# Fitting an antibody to a bacterial nucleoid-associated protein

The binder covers a helical face, its acidic end and the neighbouring strands of the bacterial nucleoid-associated protein BK004_00555. Every structure and binding effect described here is computed, not measured.

Target sequence: MFNKLKQFKDLRSQAKTLQSALAEETVEVEKDGVTITMNGNQEITAVDVSPSLLSPEKKQQLESAIKTANTSAIEKTKRIMAKKMQSMGGLEGLGLK

Starting antibody Fv: VH: EVQLQQSGAELVKPGASVKLSCTASGFTDNVPTMHWVKQRPEKGLEWIGRISLLLGITKYDPKFQDKATITADTSSNTAYLQLSSLTSEDTAVYYCAGSKNQPLVYWGQGTTLTVSS VL: DIQMTQSPASLSASVGETVTITCRASGNIRNQLAWYQQKQGKSPQLLVYNANKLADGVPSRFSGSGSGTQYSLKINSLQPEDFGSYYCQHYVSTYYTFGGGTKLEIK

The predicted pose of the binder on its target:
Amino acid sequence: MFNKLKQFKDLRSQAKTLQSALAEETVEVEKDGVTITMNGNQEITAVDVSPSLLSPEKKQQLESAIKTANTSAIEKTKRIMAKKMQSMGGLEGLGLK
Amino acid sequence: EVQLQQSGAELVKPGASVKLSCTASGFTDNVPTMHWVKQRPEKGLEWIGRISLLLGITKYDPKFQDKATITADTSSNTAYLQLSSLTSEDTAVYYCAGSKNQPLVYWGQGTTLTVSS
Amino acid sequence: DIQMTQSPASLSASVGETVTITCRASGNIRNQLAWYQQKQGKSPQLLVYNANKLADGVPSRFSGSGSGTQYSLKINSLQPEDFGSYYCQHYVSTYYTFGGGTKLEIK
């Protein structure tokens, strides 16, 4: 019983350690005047919008650029975890059995 | 409290290589990303690069790409800086630093490297 | 890569004065900027992060400000322990670049 509680606490601690490490990895994506910075936990940490997109006539362009930049940023962050998984031999490297 | 302990001073000859170390302790649930910073006498701070101890991901300032190699031993929470083909330009204090949500929050005591004939 | 230009390179001031140190980035760094203090013979210490947030334990006489490409560190009512070197640094796109530094000396 205590061994299972210790295993659960160890997994929780490992998850926090991984989350902290992923928070330090950032990707940056620029699409059509929108730049999104995102960390490995898929949190947006910065947004920059070109002034040329700050008018009513550019609304649809801005909305499309945000969507595309966000999708691309999420895909880049997934590669961080995928590379770690590959280097560790998949799920066994993460301690999942 | 997180502490960064660096290896001792080094005196080496031109053309040799050296490997400096920095061990992190005192953290509970996070392993810091480790950075190396150079400071020459009467010069400012220069960022060399960093390594994620857990993820093994490295980045370098282009000026140091051919000079420096950063590695880590996750089991001992130790980062290493290897400097190759040493010249007098490599004489400096080398700091390790740990980042937390980007800024360099934790700093080691520095290691003095002297390259002398 | 984004270059940091820090000014002045050196500054003389008396205890009780207020000083301002500036950093200019060659491109927008989106408040991803820190300030460090390095006292003679010591390791650097974080003062300010994200342009205007004080690190733990830093006295309120320190403040950071700015946006875009222009940033400043202000030290109100200088104390004897404030003399030393100051560095700005950006951390945009996980590259870390320091400014050239400012040596703050007693007048």

H: and L: mark the binder's heavy and light chains, each numbered sequentially; unprefixed residues are the target's. Each step modifies the incumbent, the best design so far.

## Step 1: H:D29E/H:L54G/H:I57W

Problem: H:Asp29 touches Lys16, H:Leu54 covers Thr17, Leu18 and Ala21, and H:Ile57 meets Glu25. What do glutamate, glycine and tryptophan do in their places?

Solution: The set is predicted to be harmless, and the incumbent stays. H:Glu29 lets go and H:Gly54 only grazes Thr17, but H:Trp57 reaches Leu18, Ala21, Leu22, Lys84 and Met88. Its large ring may compensate for the missing leucine.

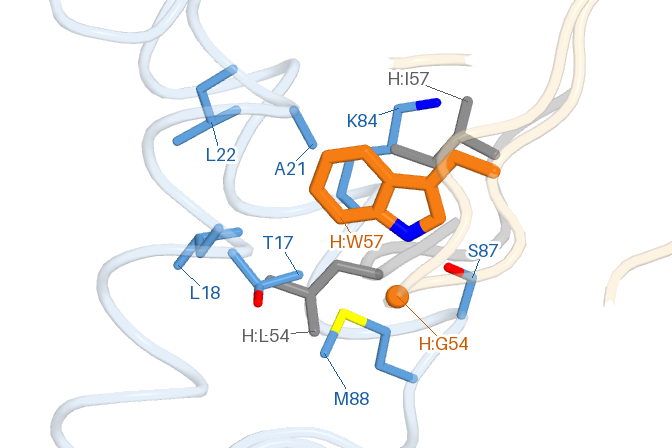
H:I57W/H:L54G near Leu18, Ala21 and Lys84, with the old binder overlaid on the new pose: old side chains gray, new orange, target blue. In every panel, a dashed line is a polar contact in that particular model; some don't hold up in repeat predictions, and the text doesn't count them.

## Step 2: H:L54D/H:I57L/H:K100W/L:R30K

Problem: H:Leu54 lies against the helix, H:Ile57 meets Glu25, H:Lys100 grazes Glu24, and L:Arg30 forms a salt bridge with Glu28. How do their replacements fare?

Solution: The variant is predicted to bind far worse. It has no reliable pose to inspect, though aspartate plausibly suits leucine's largely nonpolar patch poorly.

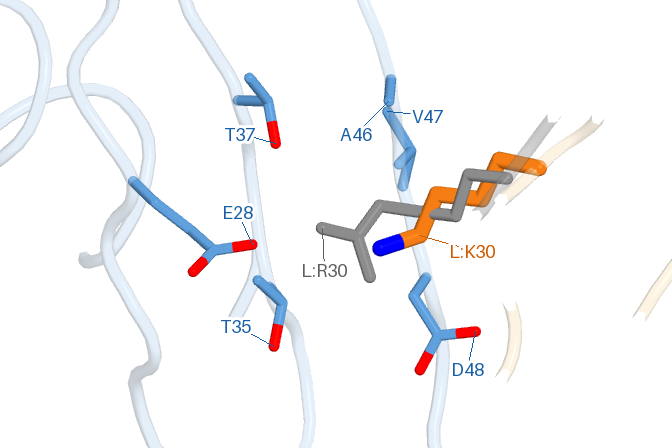
L:R30K with Glu28, Ala46 and Asp48.

## Step 3: H:D29E/H:L55V/H:S99Y/H:K100Y

Problem: H:Asp29 touches Lys16, while H:Leu55 contacts Ala21, Leu22, Glu25 and Lys84. H:Ser99 hydrogen-bonds to Glu24, which H:Lys100 brushes. What follows from glutamate, valine and two tyrosines?

Solution: Together they are predicted to be very harmful. The binder's placement is too uncertain to show why; tyrosine may be too bulky for serine's site.

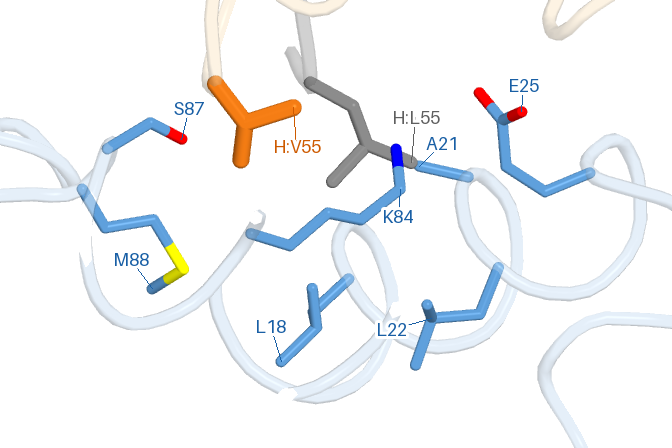
H:L55V with Ala21, Leu22, Glu25 and Lys84.

## Step 4: H:T28L/L:S93I

Problem: H:Thr28 has no lasting target contact, and L:Ser93 hydrogen-bonds to Glu28. What if both become hydrophobic?

Solution: The design is predicted to bind better and becomes the incumbent. H:Leu28 rests on Thr17, L:Ile93 leans against Glu28, and H:Pro32 gains Ser20 and Glu24. The added packing probably outweighs the lost hydrogen bond and other contacts, though neither substitution is tested alone.

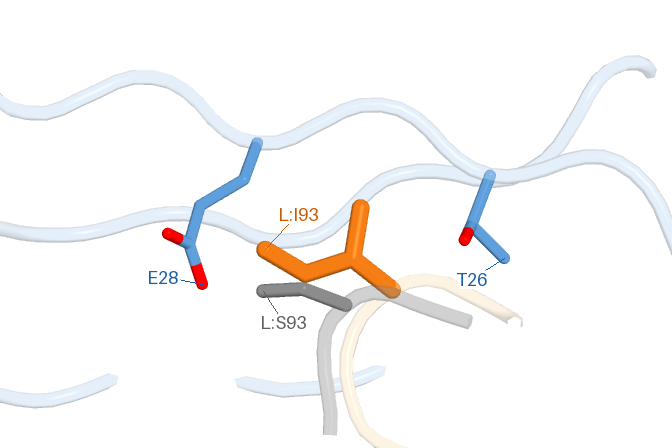
L:S93I beside Thr26 and Glu28.

## Step 5: H:S52N/H:N101Q/L:K53N

Problem: H:Ser52 skims Ala21 and Glu25, H:Asn101 bonds to Glu24 through its backbone, and L:Lys53 has no stable target partner. What do the new amide side chains offer?

Solution: They are predicted to be helpful, and all are carried forward. H:Asn52 hydrogen-bonds to Glu25 and the Ala21 backbone, while contacts at the other two positions are unchanged. Asparagine's longer reach is a plausible but untested explanation.

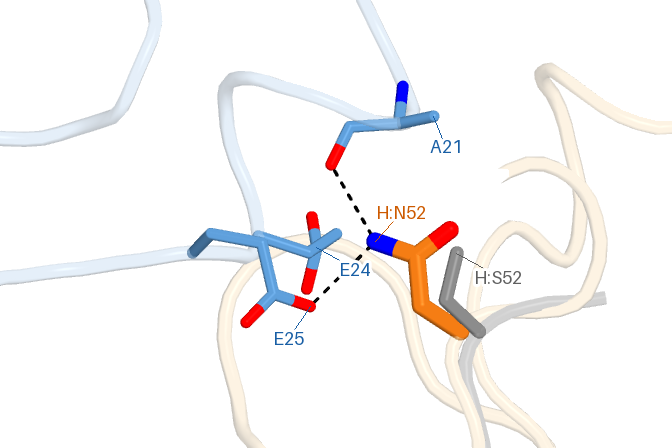
H:S52N beside Ala21, Glu24 and Glu25.

## Step 6: H:L28Q/H:R50T/H:G56L

Problem: H:Leu28 touches Thr17, H:Arg50 forms a salt bridge with Glu25, and H:Gly56 grazes Lys84. How do glutamine, threonine and leucine compare?

Solution: This version is predicted to bind worse. H:Gln28 and H:Thr50 both disengage, and H:Leu56 still only grazes Lys84. H:Lys59 takes over the salt bridge to Glu25, apparently without making up the losses.

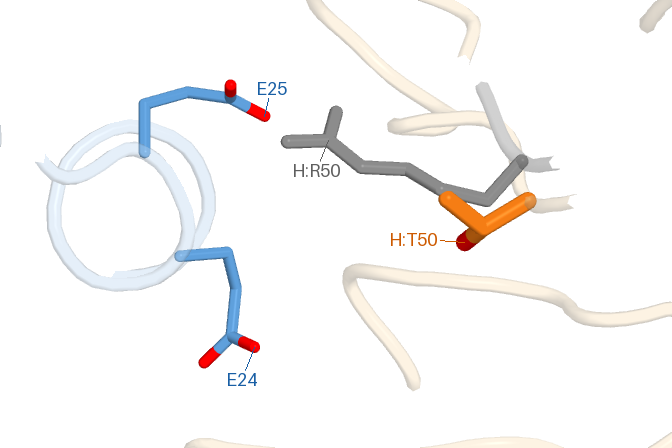
H:R50T with Glu24 and Glu25.

## Step 7: H:T33A/H:P103I/L:R30N/L:Q32L

Problem: H:Thr33 brushes Glu24 and L:Arg30 pairs with Glu28, while H:Pro103 and L:Gln32 lack lasting target contacts. What comes of replacing all four?

Solution: The result is predicted to bind better and is the new incumbent. H:Ala33 nestles against Glu24, and H:Ile103 stays off the target. L:Asn30 touches Ala46 and hydrogen-bonds to the Val47 backbone, while L:Leu32 covers Thr45. A closer fit along this strand, with added hydrogen bonds at Glu24, may more than repay the lost salt bridge.

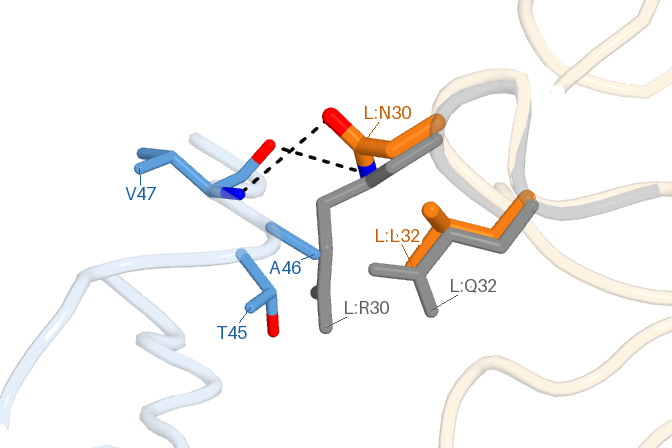
L:R30N/L:Q32L beside Thr45, Ala46 and Val47, with the old binder overlaid on the new pose.

## Step 8: H:R50K/H:I57S/H:S99D/L:N30Q

Problem: H:Arg50 and H:Ile57 engage Glu25, H:Ser99 bonds to Glu24, and L:Asn30 holds the Val47 backbone. How does this rearrangement of polar groups fare?

Solution: It is predicted to be harmful. H:Lys50 pairs with Glu24 and H:Ser57 bonds to Glu25, but H:Asp99 brings negative charge next to Glu24, and L:Gln30 loses the backbone bond. Repulsion and a looser strand contact probably both contribute.

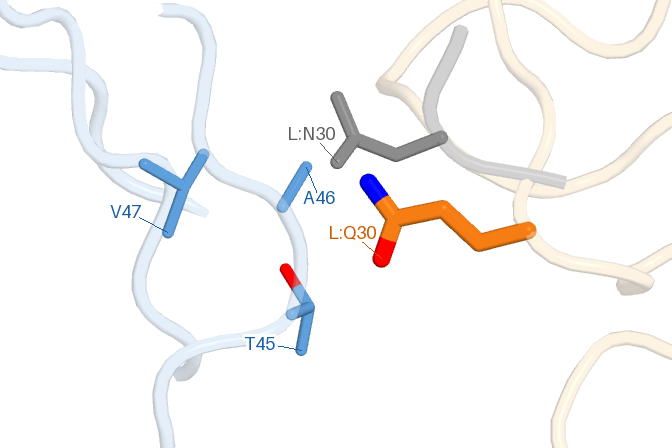
L:N30Q beside Thr45, Ala46 and Val47.

## Step 9: H:A33N/L:L32N

Problem: H:Ala33 sits against Glu24, and L:Leu32 against Thr45. What does asparagine do at both?

Solution: The design is predicted to bind far worse. H:Asn33 still touches Glu24 and L:Asn32 bonds to the Thr45 backbone, but H:Arg50 loses its bond to the Glu24 backbone. Stripping water from these amides may cost more than they return.

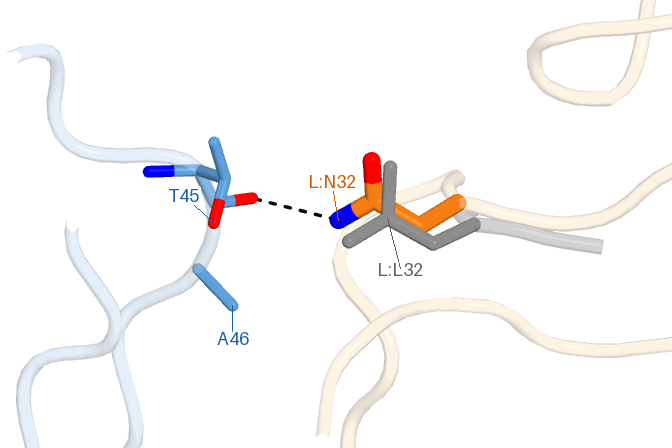
L:L32N beside Thr45 and Ala46.

## Step 10: H:N52S/L:N30D

Problem: H:Asn52 bonds to Ala21 and Glu25, and L:Asn30 to Val47. What happens with serine restored at the first and aspartate at the second?

Solution: The pair is predicted to be harmful. H:Ser52 gives up those hydrogen bonds, whereas L:Asp30 keeps its contacts. This supports a role for H:Asn52, although extra negative charge near an acidic surface may also matter.

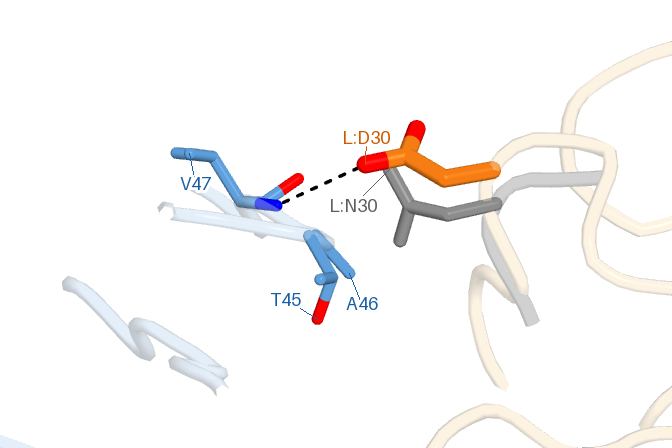
L:N30D beside Thr45, Ala46 and Val47.

## Step 11: H:L55Y/L:N28Y/L:L32H

Problem: H:Leu55 contacts Ala21 and Lys84, L:Asn28 hydrogen-bonds to Asp48, and L:Leu32 covers Thr45. How do aromatic rings compare?

Solution: They are predicted to be very harmful. H:Tyr55 adds Leu18, Leu22 and Met88, and L:His32 keeps Thr45, but L:Tyr28 touches Asp48 without bonding, and H:Leu54 leaves Thr17. Broader contact apparently does not guarantee a better fit.

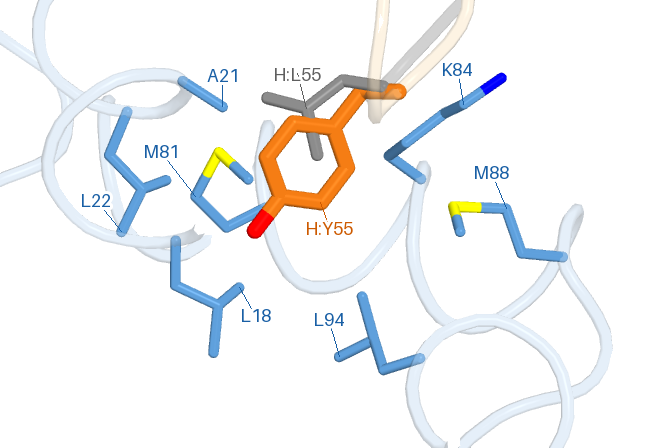
H:L55Y among Leu18, Ala21, Leu22, Lys84 and Met88.

## Step 12: H:N30L/H:M34L/L:I93T

Problem: H:Asn30 and H:Met34 have no stable target partners, while L:Ile93 spans Thr26, Val27 and Glu28. What do two leucines and a threonine change?

Solution: The variant is predicted to bind about as well, and the incumbent stays. Neither leucine engages, and L:Thr93 merely skims Thr26 and Glu28, suggesting that close packing there is dispensable.

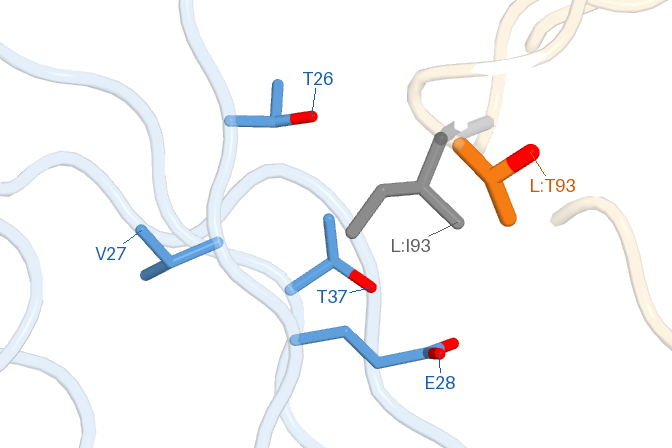
L:I93T beside Thr26, Val27 and Glu28.

## Step 13: H:K59I/H:Q101P

Problem: H:Lys59 brushes Glu25 and Thr26, and the H:Gln101 backbone bonds to Glu24. What follows from isoleucine and proline?

Solution: The pair is predicted to be harmless but is not kept. H:Ile59 grazes Glu25. Proline cannot donate a backbone hydrogen bond, but its contacts with Ser20 and Ala23, plus a new bond from H:His35 to Glu24, may compensate.

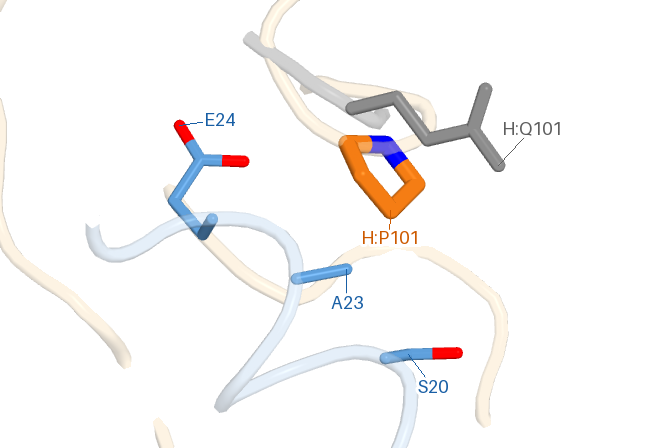
H:Q101P beside Ser20, Ala23 and Glu24.

## Step 14: H:R50K/H:L54Q/H:G56D/H:S99Y

Problem: H:Arg50 holds Glu24 and Glu25, H:Leu54 covers the helix, H:Gly56 grazes Lys84, and H:Ser99 bonds to Glu24. How do their replacements fare?

Solution: The design is predicted to bind far worse, and no dependable pose emerges to explain it. It echoes the polar replacement of H:Leu54 in step 2 and H:S99Y in step 3, making both suspects.

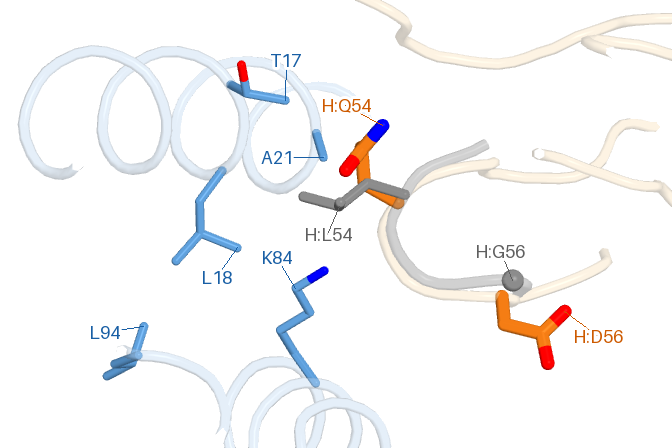
H:L54Q/H:G56D with Thr17, Leu18, Ala21 and Lys84.

## Step 15: H:P32R/H:L54N/L:N30R/L:Y96H

Problem: H:Pro32 touches Ser20 and Glu24, H:Leu54 covers the helix, L:Asn30 bonds to Val47, and L:Tyr96 skims Glu24. What do these substitutions bring?

Solution: They are predicted to be very harmful. H:Arg32 keeps proline's contacts, but H:Asn54 loses Thr17 and Leu18, L:Arg30 loses Val47, and L:His96 disengages. L:Leu32 also leaves Thr45, so the fit probably suffers on both helix and strand.

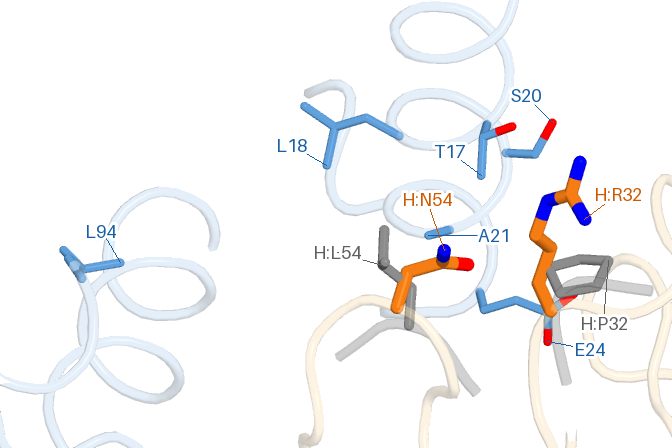
H:L54N/H:P32R with Thr17, Leu18, Ser20 and Glu24.

## What the target wants

The best design comes from step 7. It combines the substitutions of steps 4, 5 and 7 and is predicted to bind far better than the start, with moderate confidence in its modelled interface.

Final sequence: VH: EVQLQQSGAELVKPGASVKLSCTASGFLDNVPAMHWVKQRPEKGLEWIGRINLLLGITKYDPKFQDKATITADTSSNTAYLQLSSLTSEDTAVYYCAGSKQQILVYWGQGTTLTVSS VL: DIQMTQSPASLSASVGETVTITCRASGNINNLLAWYQQKQGKSPQLLVYNANNLADGVPSRFSGSGSGTQYSLKINSLQPEDFGSYYCQHYVITYYTFGGGTKLEIK

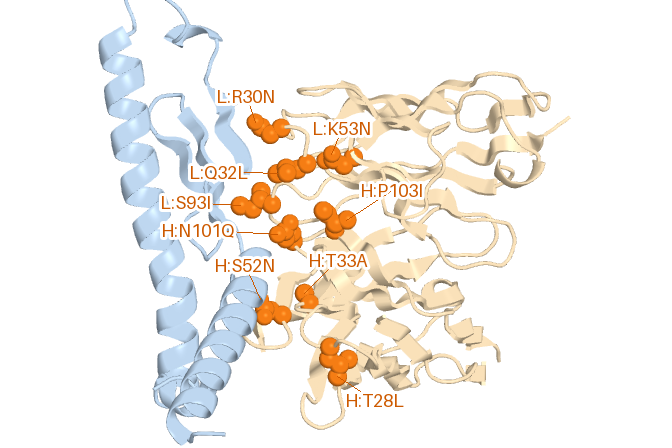
The final complex, with the target pale blue, the binder pale orange and side chains changed from the start as orange spheres.

Around Glu24 and Glu25, the predictions favor positive charge and hydrogen-bond donors: H:Arg50, H:Asn52, small H:Ser99, and the backbones of H:Gln101 and H:Gln102. Compact H:Pro32 and H:Ala33 fit alongside.

On the helical patch around Leu18 and Ala21, they favor nonpolar cover from H:Leu54 and H:Leu55. Along the strand, they favor L:Leu32 against Thr45 and short, neutral amides, with L:Asn30 at Val47 and L:Asn28 at Asp48. L:Ile93 appears more replaceable.

The predictions discourage acid or bulk in place of H:Ser99, polar replacements for H:Leu54 or L:Leu32, and longer or charged replacements for L:Asn30. Because every step combines substitutions, each of these preferences remains an inference.